# Reading the edge of a β-sheet: a nanobody against eL20

An exposed β-strand poses an awkward chemical problem. Its backbone can accept a partner, but water already satisfies those polar groups, and the side chains along it can be of very different kinds. At this site on the large ribosomal subunit protein eL20, from a Candidatus Bathyarchaeota archaeon, a strand mixing acidic, basic and greasy residues runs beside a helix that is just as varied.

Target sequence: METLNVKVFRVAGEVRKPTTKIRFNLRVRSVKAEDAVEQVLSELGGRYKAKRFEIKIERVEEEPQQP

The starting binder is a 126-residue nanobody: QVQLVESGGGPVEAGGSLRLSCAASGRTAGNANFAWFRQAPGKEREFLSVLWWKVNYTSIADSVKGRFTMSRDPAKITVYLQMNGLKPEDTAVYYCAAKRNSASWNVRNPDDYDDWGQGTQVTVSS

Predicted complex (target, then binder):
Amino acid sequence: METLNVKVFRVAGEVRKPTTKIRFNLRVRSVKAEDAVEQVLSELGGRYKAKRFEIKIERVEEEPQQP
Amino acid sequence: QVQLVESGGGPVEAGGSLRLSCAASGRTAGNANFAWFRQAPGKEREFLSVLWWKVNYTSIADSVKGRFTMSRDPAKITVYLQMNGLKPEDTAVYYCAAKRNSASWNVRNPDDYDDWGQGTQVTVSS
């Protein structure tokens, strides 16, 4: 089975450190939006040492697929 | 469809605390993500907090950060809003909302949510 229908999600928000705010707008490949959110949380944790409570995800959008 | 029932509202003195509950039921309730909004008289619904159920991730609006906390009980498909340090400006009807499909979702936009509870009144006296 399994044809996994991989999509591109755009996940946007901010990393809120005590002294700075870092806006992000990331494109991730994923089957589901929840998985895209998990990937973004992990990426921001590695990139900015951001803890989950420091991350504010504001938008998740599936991008149209190109023919 | 997700059915949502809020409870825990009522009168409270300034500086006090309340814990709101939102019990979710229905066939797809376990796949939904949840948010709290509030609406004061004459104002638009204001986003307060969102919980991504599967990953147990929460985000909270700046206006209530440090005072309000969202959490869940996975055994009951229930989300909570703990409200501390309440102020008269927190007086509003508080709503629980569910998003069943996350594919196109602005968490701050009430129009993007699929299901809503009836609301529970919180009245903070000075």

Residues are numbered sequentially along each chain, with no antibody numbering scheme. All structures and outcomes here come from computational prediction and assessment of the interface, and none is measured. Each design changes one residue of the running best, which at first is the starting nanobody.

## CDR2 and the target's strand

The first mutation is S59R, in the binder's CDR2. The starting nanobody has no reliable predicted pose, so S59 has no contacts to describe. Predicted affinity following S59R turns out far higher, and this design becomes the running best. The arginine lies against target K56, hydrogen-bonds to the backbone of I57 and forms a salt bridge with E58. Its length and positive charge probably let it anchor the loop to the strand as serine could not.

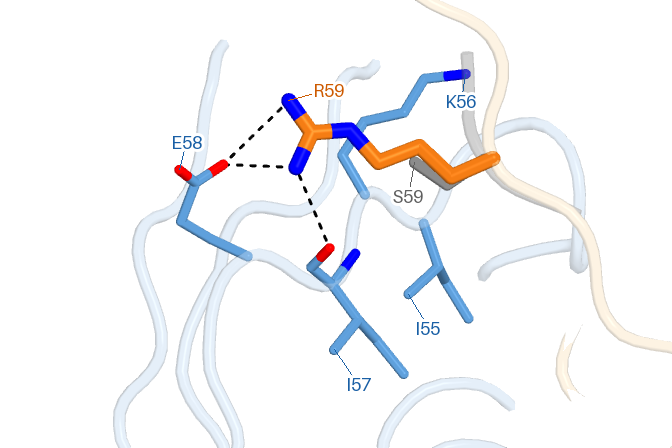
S59R beside target I55, K56, I57 and E58, with the old side chain in gray, the new one in orange and target residues in blue. Each close-up shows one of several predicted models, with close polar atoms joined by dashes; some don't hold up in repeat predictions, and the text doesn't count them.

Binder Y57 rests against target L41, R52, I55 and I57, and hydrogen-bonds to the backbone of both isoleucines. Y57F removes only its hydroxyl. With Y57F in place, the binder is predicted to fall far short of the running best. No dependable pose remains, which suggests that the hydroxyl's bonds to the strand are central to placing the nanobody.

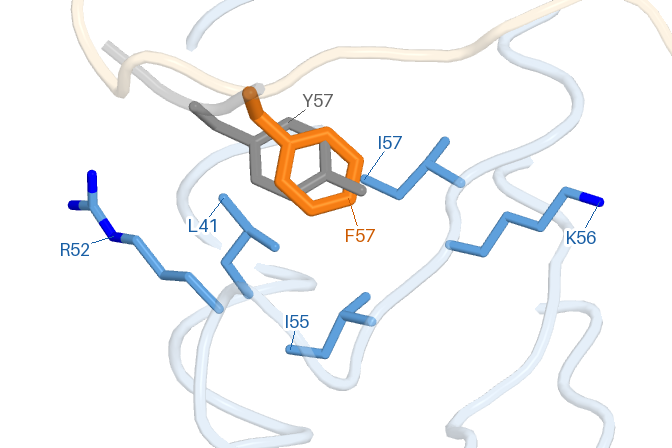
Y57F with target L41, R52, I55, K56 and I57.

## CDR3 along the strand

S104I replaces a small polar binder residue that only grazes target V60, E61 and E62. After S104I, the binder is predicted to bind much more loosely. The model no longer settles on a pose. A branched, greasy side chain may crowd this spot or distort the loop, although the serine's faint contacts give little evidence.

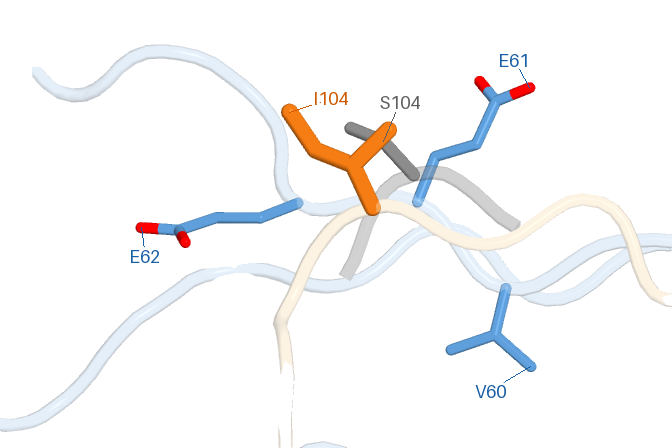
S104I near target V60, E61 and E62.

N106E changes a binder asparagine that brushes target E58 and R59. Modeling suggests that the binder gains affinity, and N106E joins S59R in the running best. The glutamate now packs against the target's R59. Opposite charges plausibly help, even though no salt bridge appears.

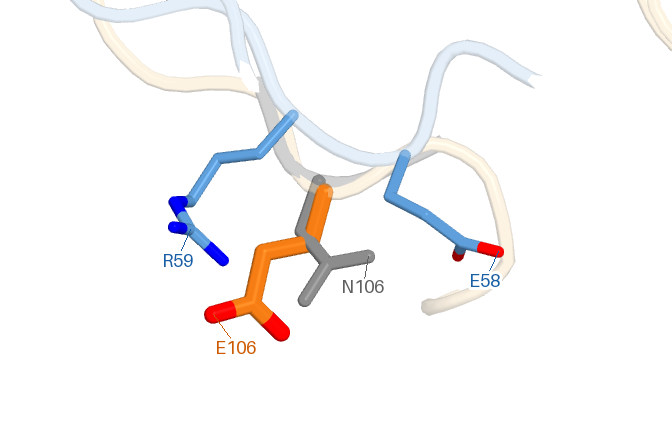
N106E beside target E58 and R59.

Binder V107 pairs its backbone with that of target E58 and also leans on that residue. V107I lengthens the side chain by one carbon. Predicted affinity turns out lower, so valine stays. Isoleucine keeps both interactions, and binder V55 even picks up target L41, so the contacts do not explain the loss.

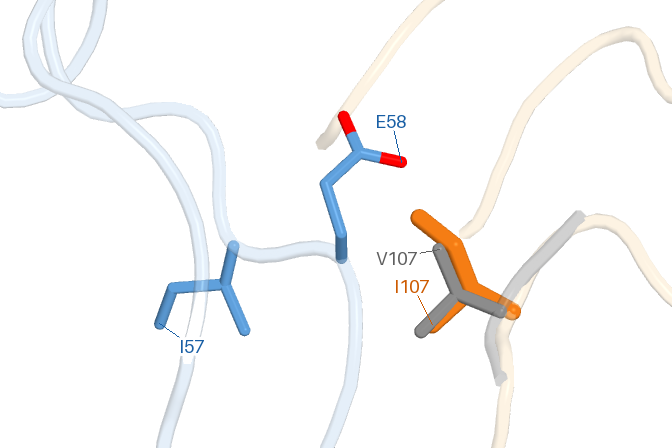
V107I with target I57 and E58.

## CDR1 and CDR3

T28N alters a binder CDR1 residue with no consistent target contact. With T28N in place, the binder is expected to roughly match the running best, and the mutation is not kept. Asparagine makes no lasting contact either, as suits a position away from the interface.

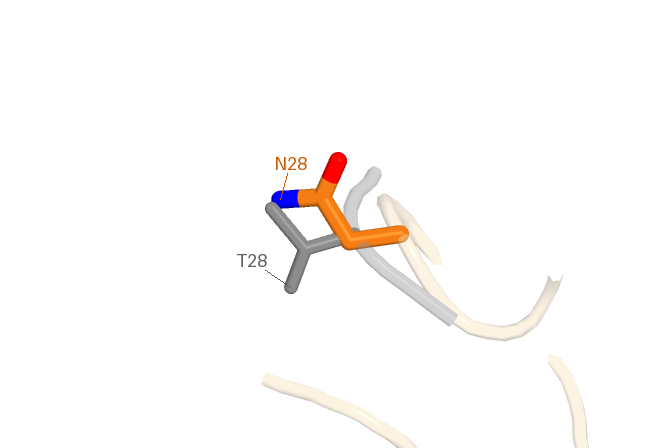
T28N, with no target residue close enough to draw.

E106Y puts an uncharged aromatic ring where the binder's glutamate packs against target R59. After E106Y, the binder is predicted to bind more loosely. Tyrosine still lies on that arginine, and binder V55 and A103 add packing with target L41 and E62, respectively. Since glutamate fares better than both asparagine and tyrosine, its negative charge probably matters more than contact alone.

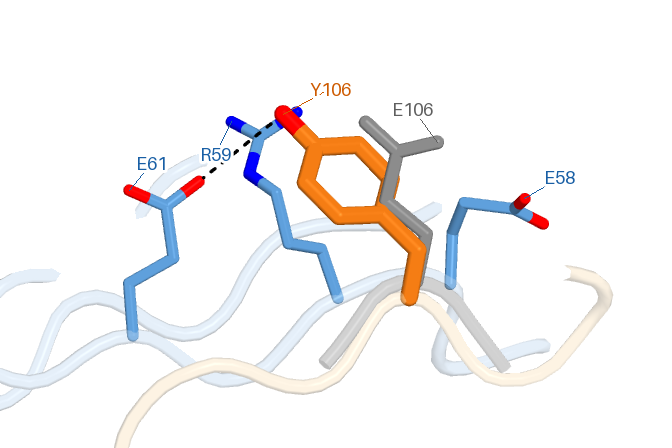
E106Y with target E58, R59 and E61.

## Between helix and strand

Binder W52, in CDR2, spans V37 on the target's helix and I57 on its strand. W52Y substitutes a smaller aromatic. Modeling suggests that the binder loses a great deal of affinity. The pose becomes uncertain, perhaps because a single ring cannot cover both hydrophobic residues as tryptophan's fused rings do.

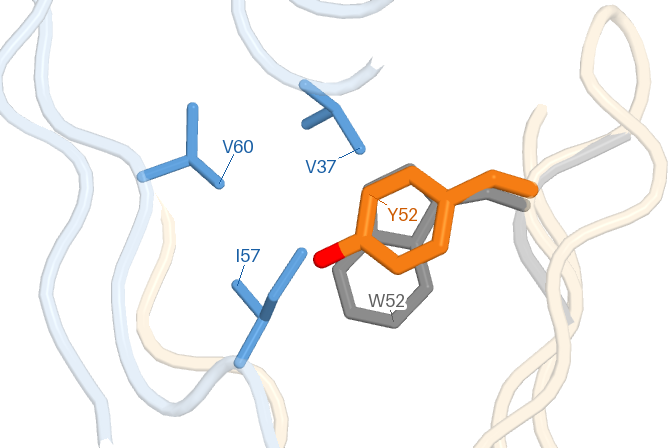
W52Y with target V37, I57 and V60.

W52E brings a carboxylate to the position that contacts target V37 and I57. Predicted affinity turns out far lower. Again there is no trustworthy pose. Glutamate gives up the broad nonpolar face and would be costly to bury against these side chains, so both substitutions point to a need for tryptophan's size and shape.

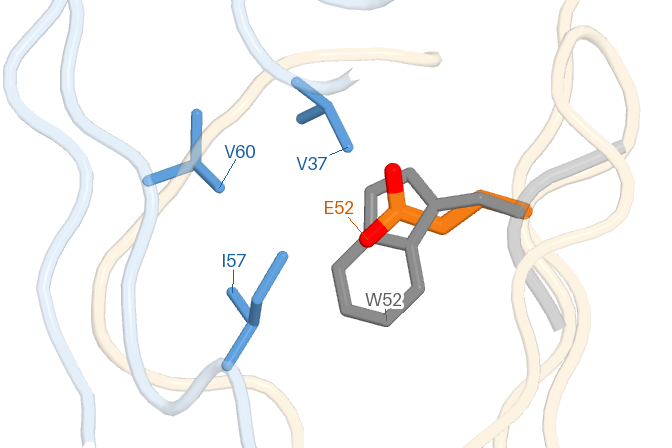
W52E laid onto the earlier design's pose, with target V37, I57 and V60.

## Backbone contacts along the strand

Binder A103 makes a backbone-to-backbone hydrogen bond with target E62. A103Y swaps its methyl for a large aromatic side chain. The resulting binder is predicted to underperform the running best. The bond disappears and tyrosine only skims target V60. The ring's bulk may be hard to accommodate at this end of the strand.

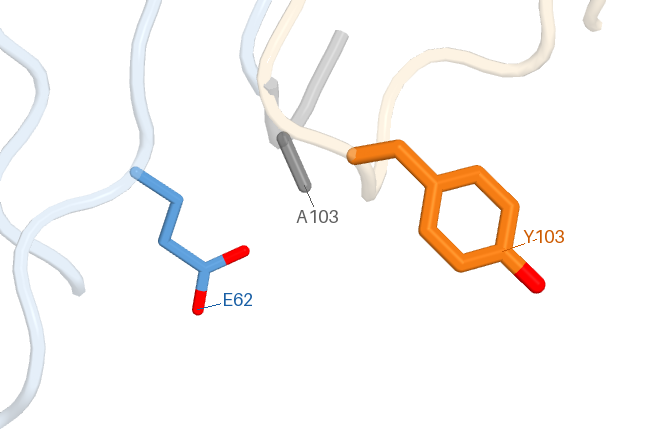
A103Y near target E62.

Y57N offers a short polar amide in place of the binder tyrosine that contacts target L41 and R52 and bonds to the backbone of I55 and I57. After Y57N, the binder is expected to bind far more weakly. No convincing pose emerges. Asparagine can form hydrogen bonds, but it probably lacks both the reach and the packing surface needed here.

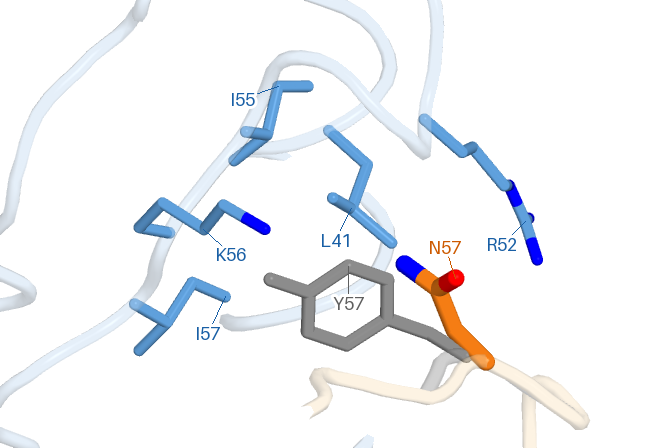
Y57N laid onto the earlier design's pose, with target L41, R52, I55, K56 and I57.

Y57I puts a purely aliphatic side chain among the same target neighbors, L41, R52, I55 and I57. Modeling suggests a large loss of affinity. This pose is unresolved too. Taken together, phenylalanine, asparagine and isoleucine imply that the position needs a ring for packing and a hydroxyl at its tip, which tyrosine supplies together.

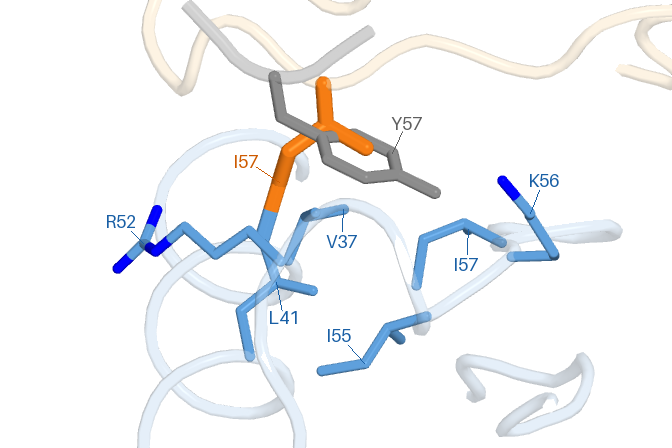
Y57I with target V37, L41, R52, I55, K56 and I57.

A103V modestly enlarges the binder alanine whose backbone pairs with target E62. Predicted affinity turns out about the same, and alanine is retained. Valine touches target V60, E61 and E62 only lightly and, like tyrosine, loses the backbone bond. That bond therefore looks dispensable, leaving size as the likelier trouble with tyrosine.

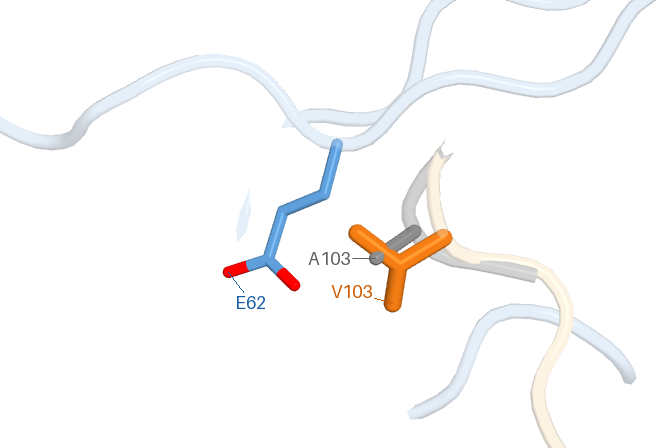
A103V near target E62.

## Charged residues on strand and helix

Binder R108 forms a salt bridge with target E58. R108K keeps the positive charge but changes the group that carries it. With R108K in place, the binder is expected to underperform the running best. Lysine finds no steady partner. Binder K54 also loses its packing on target E34, while binder V55 gains contact with target L41. Arginine's longer reach and forked guanidinium group probably hold the carboxylate in a way that charge alone cannot.

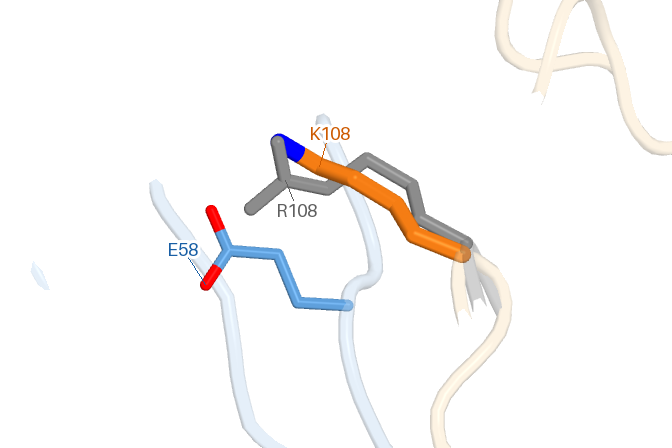
R108K with target E58.

Binder V55 sits against E38 on the target's helix, with its backbone hydrogen-bonded to target R52. V55L extends the side chain and moves its branch outward. After V55L, the binder is predicted to bind tighter, and the mutation enters the running best alongside S59R/N106E. Leucine keeps both interactions and also reaches target V37. That extra hydrophobic packing seems to outweigh a shift next door, where binder K54 loses its contact with target E34 and its salt bridge with D35, and ends up near the like-charged K32.

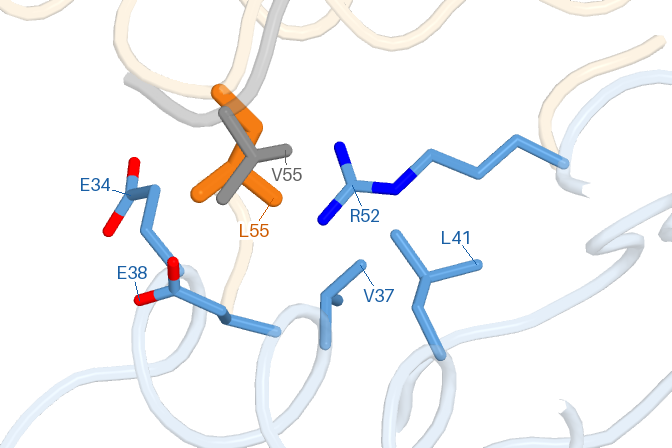
V55L with target E34, V37, E38, L41 and R52.

## The margins of the interface

N33Y places a large ring at a binder CDR1 position that has no regular contact with the target. Modeling suggests that the binder loses much of its affinity. Tyrosine just reaches target A33 and E34, and such light contact does not account for so large a drop. It may disturb the arrangement of the binder's own loops.

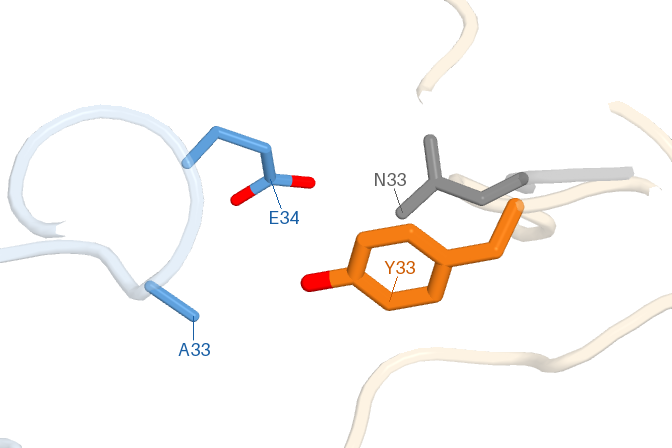
N33Y near target A33 and E34.

S104F replaces the binder serine that, in the running best, skims target V60 and E61. Predicted affinity turns out far lower. Phenylalanine does pack against target R59 and E61, and the binder's R59 is no longer close to the like-charged target R16, so the contacts alone would mislead. As with isoleucine, a bulky hydrophobic group may be incompatible with the loop shape that follows the strand.

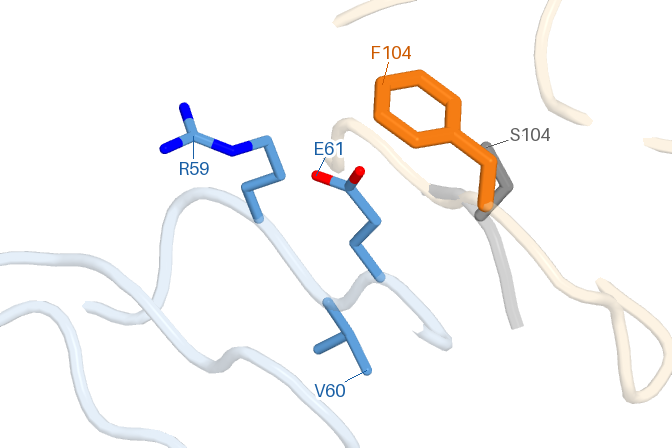
S104F with target R59, V60 and E61.

## What the target asks of a binder

The best design overall is V55L/S59R/N106E, which has a confidently modeled interface and is predicted to bind far better than the starting nanobody.

Final sequence: QVQLVESGGGPVEAGGSLRLSCAASGRTAGNANFAWFRQAPGKEREFLSVLWWKLNYTRIADSVKGRFTMSRDPAKITVYLQMNGLKPEDTAVYYCAAKRNSASWEVRNPDDYDDWGQGTQVTVSS

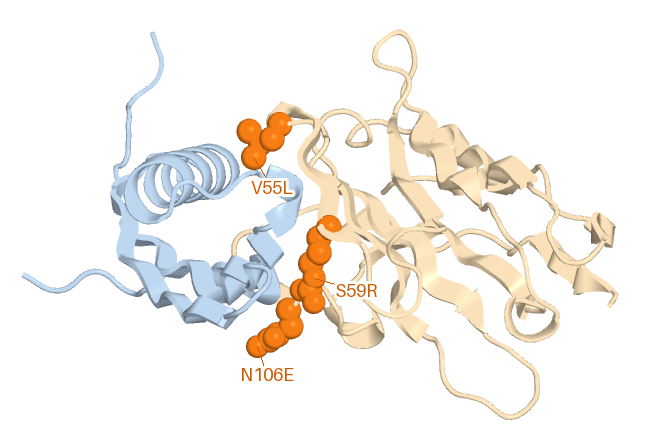
The final complex, with the target in pale blue, the binder in pale orange and the side chains that differ from the start as orange spheres.

The predictions favor a binder that follows the target's strand while covering the hydrophobic surface between strand and helix. CDR3 supplies the backbone pairing, with binder A103, W105 and V107 meeting target E62, V60 and E58, respectively. CDR2 supplies the cover: tryptophan at 52 over target V37 and I57, leucine at 55 against V37 and E38, and tyrosine at 57, which packs on L41 while bonding to the strand's backbone.

Around that core, the models favor arginines at binder 59 and 108 to engage target E58, and glutamate at 106 against the target's R59. Framework D62 of the binder adds a salt bridge with target R16. Some like charges remain close, with binder K54, R59 and E106 near target K32, R16 and E58, respectively.

The predictions argue against replacing binder W52 or Y57, even with close relatives, and against isoleucine at 107 or lysine at 108. They also disfavor bulky hydrophobic residues at 104 and tyrosine at 33, 103 or 106. At this site, a side chain that touches more of the target is not necessarily one that the models prefer.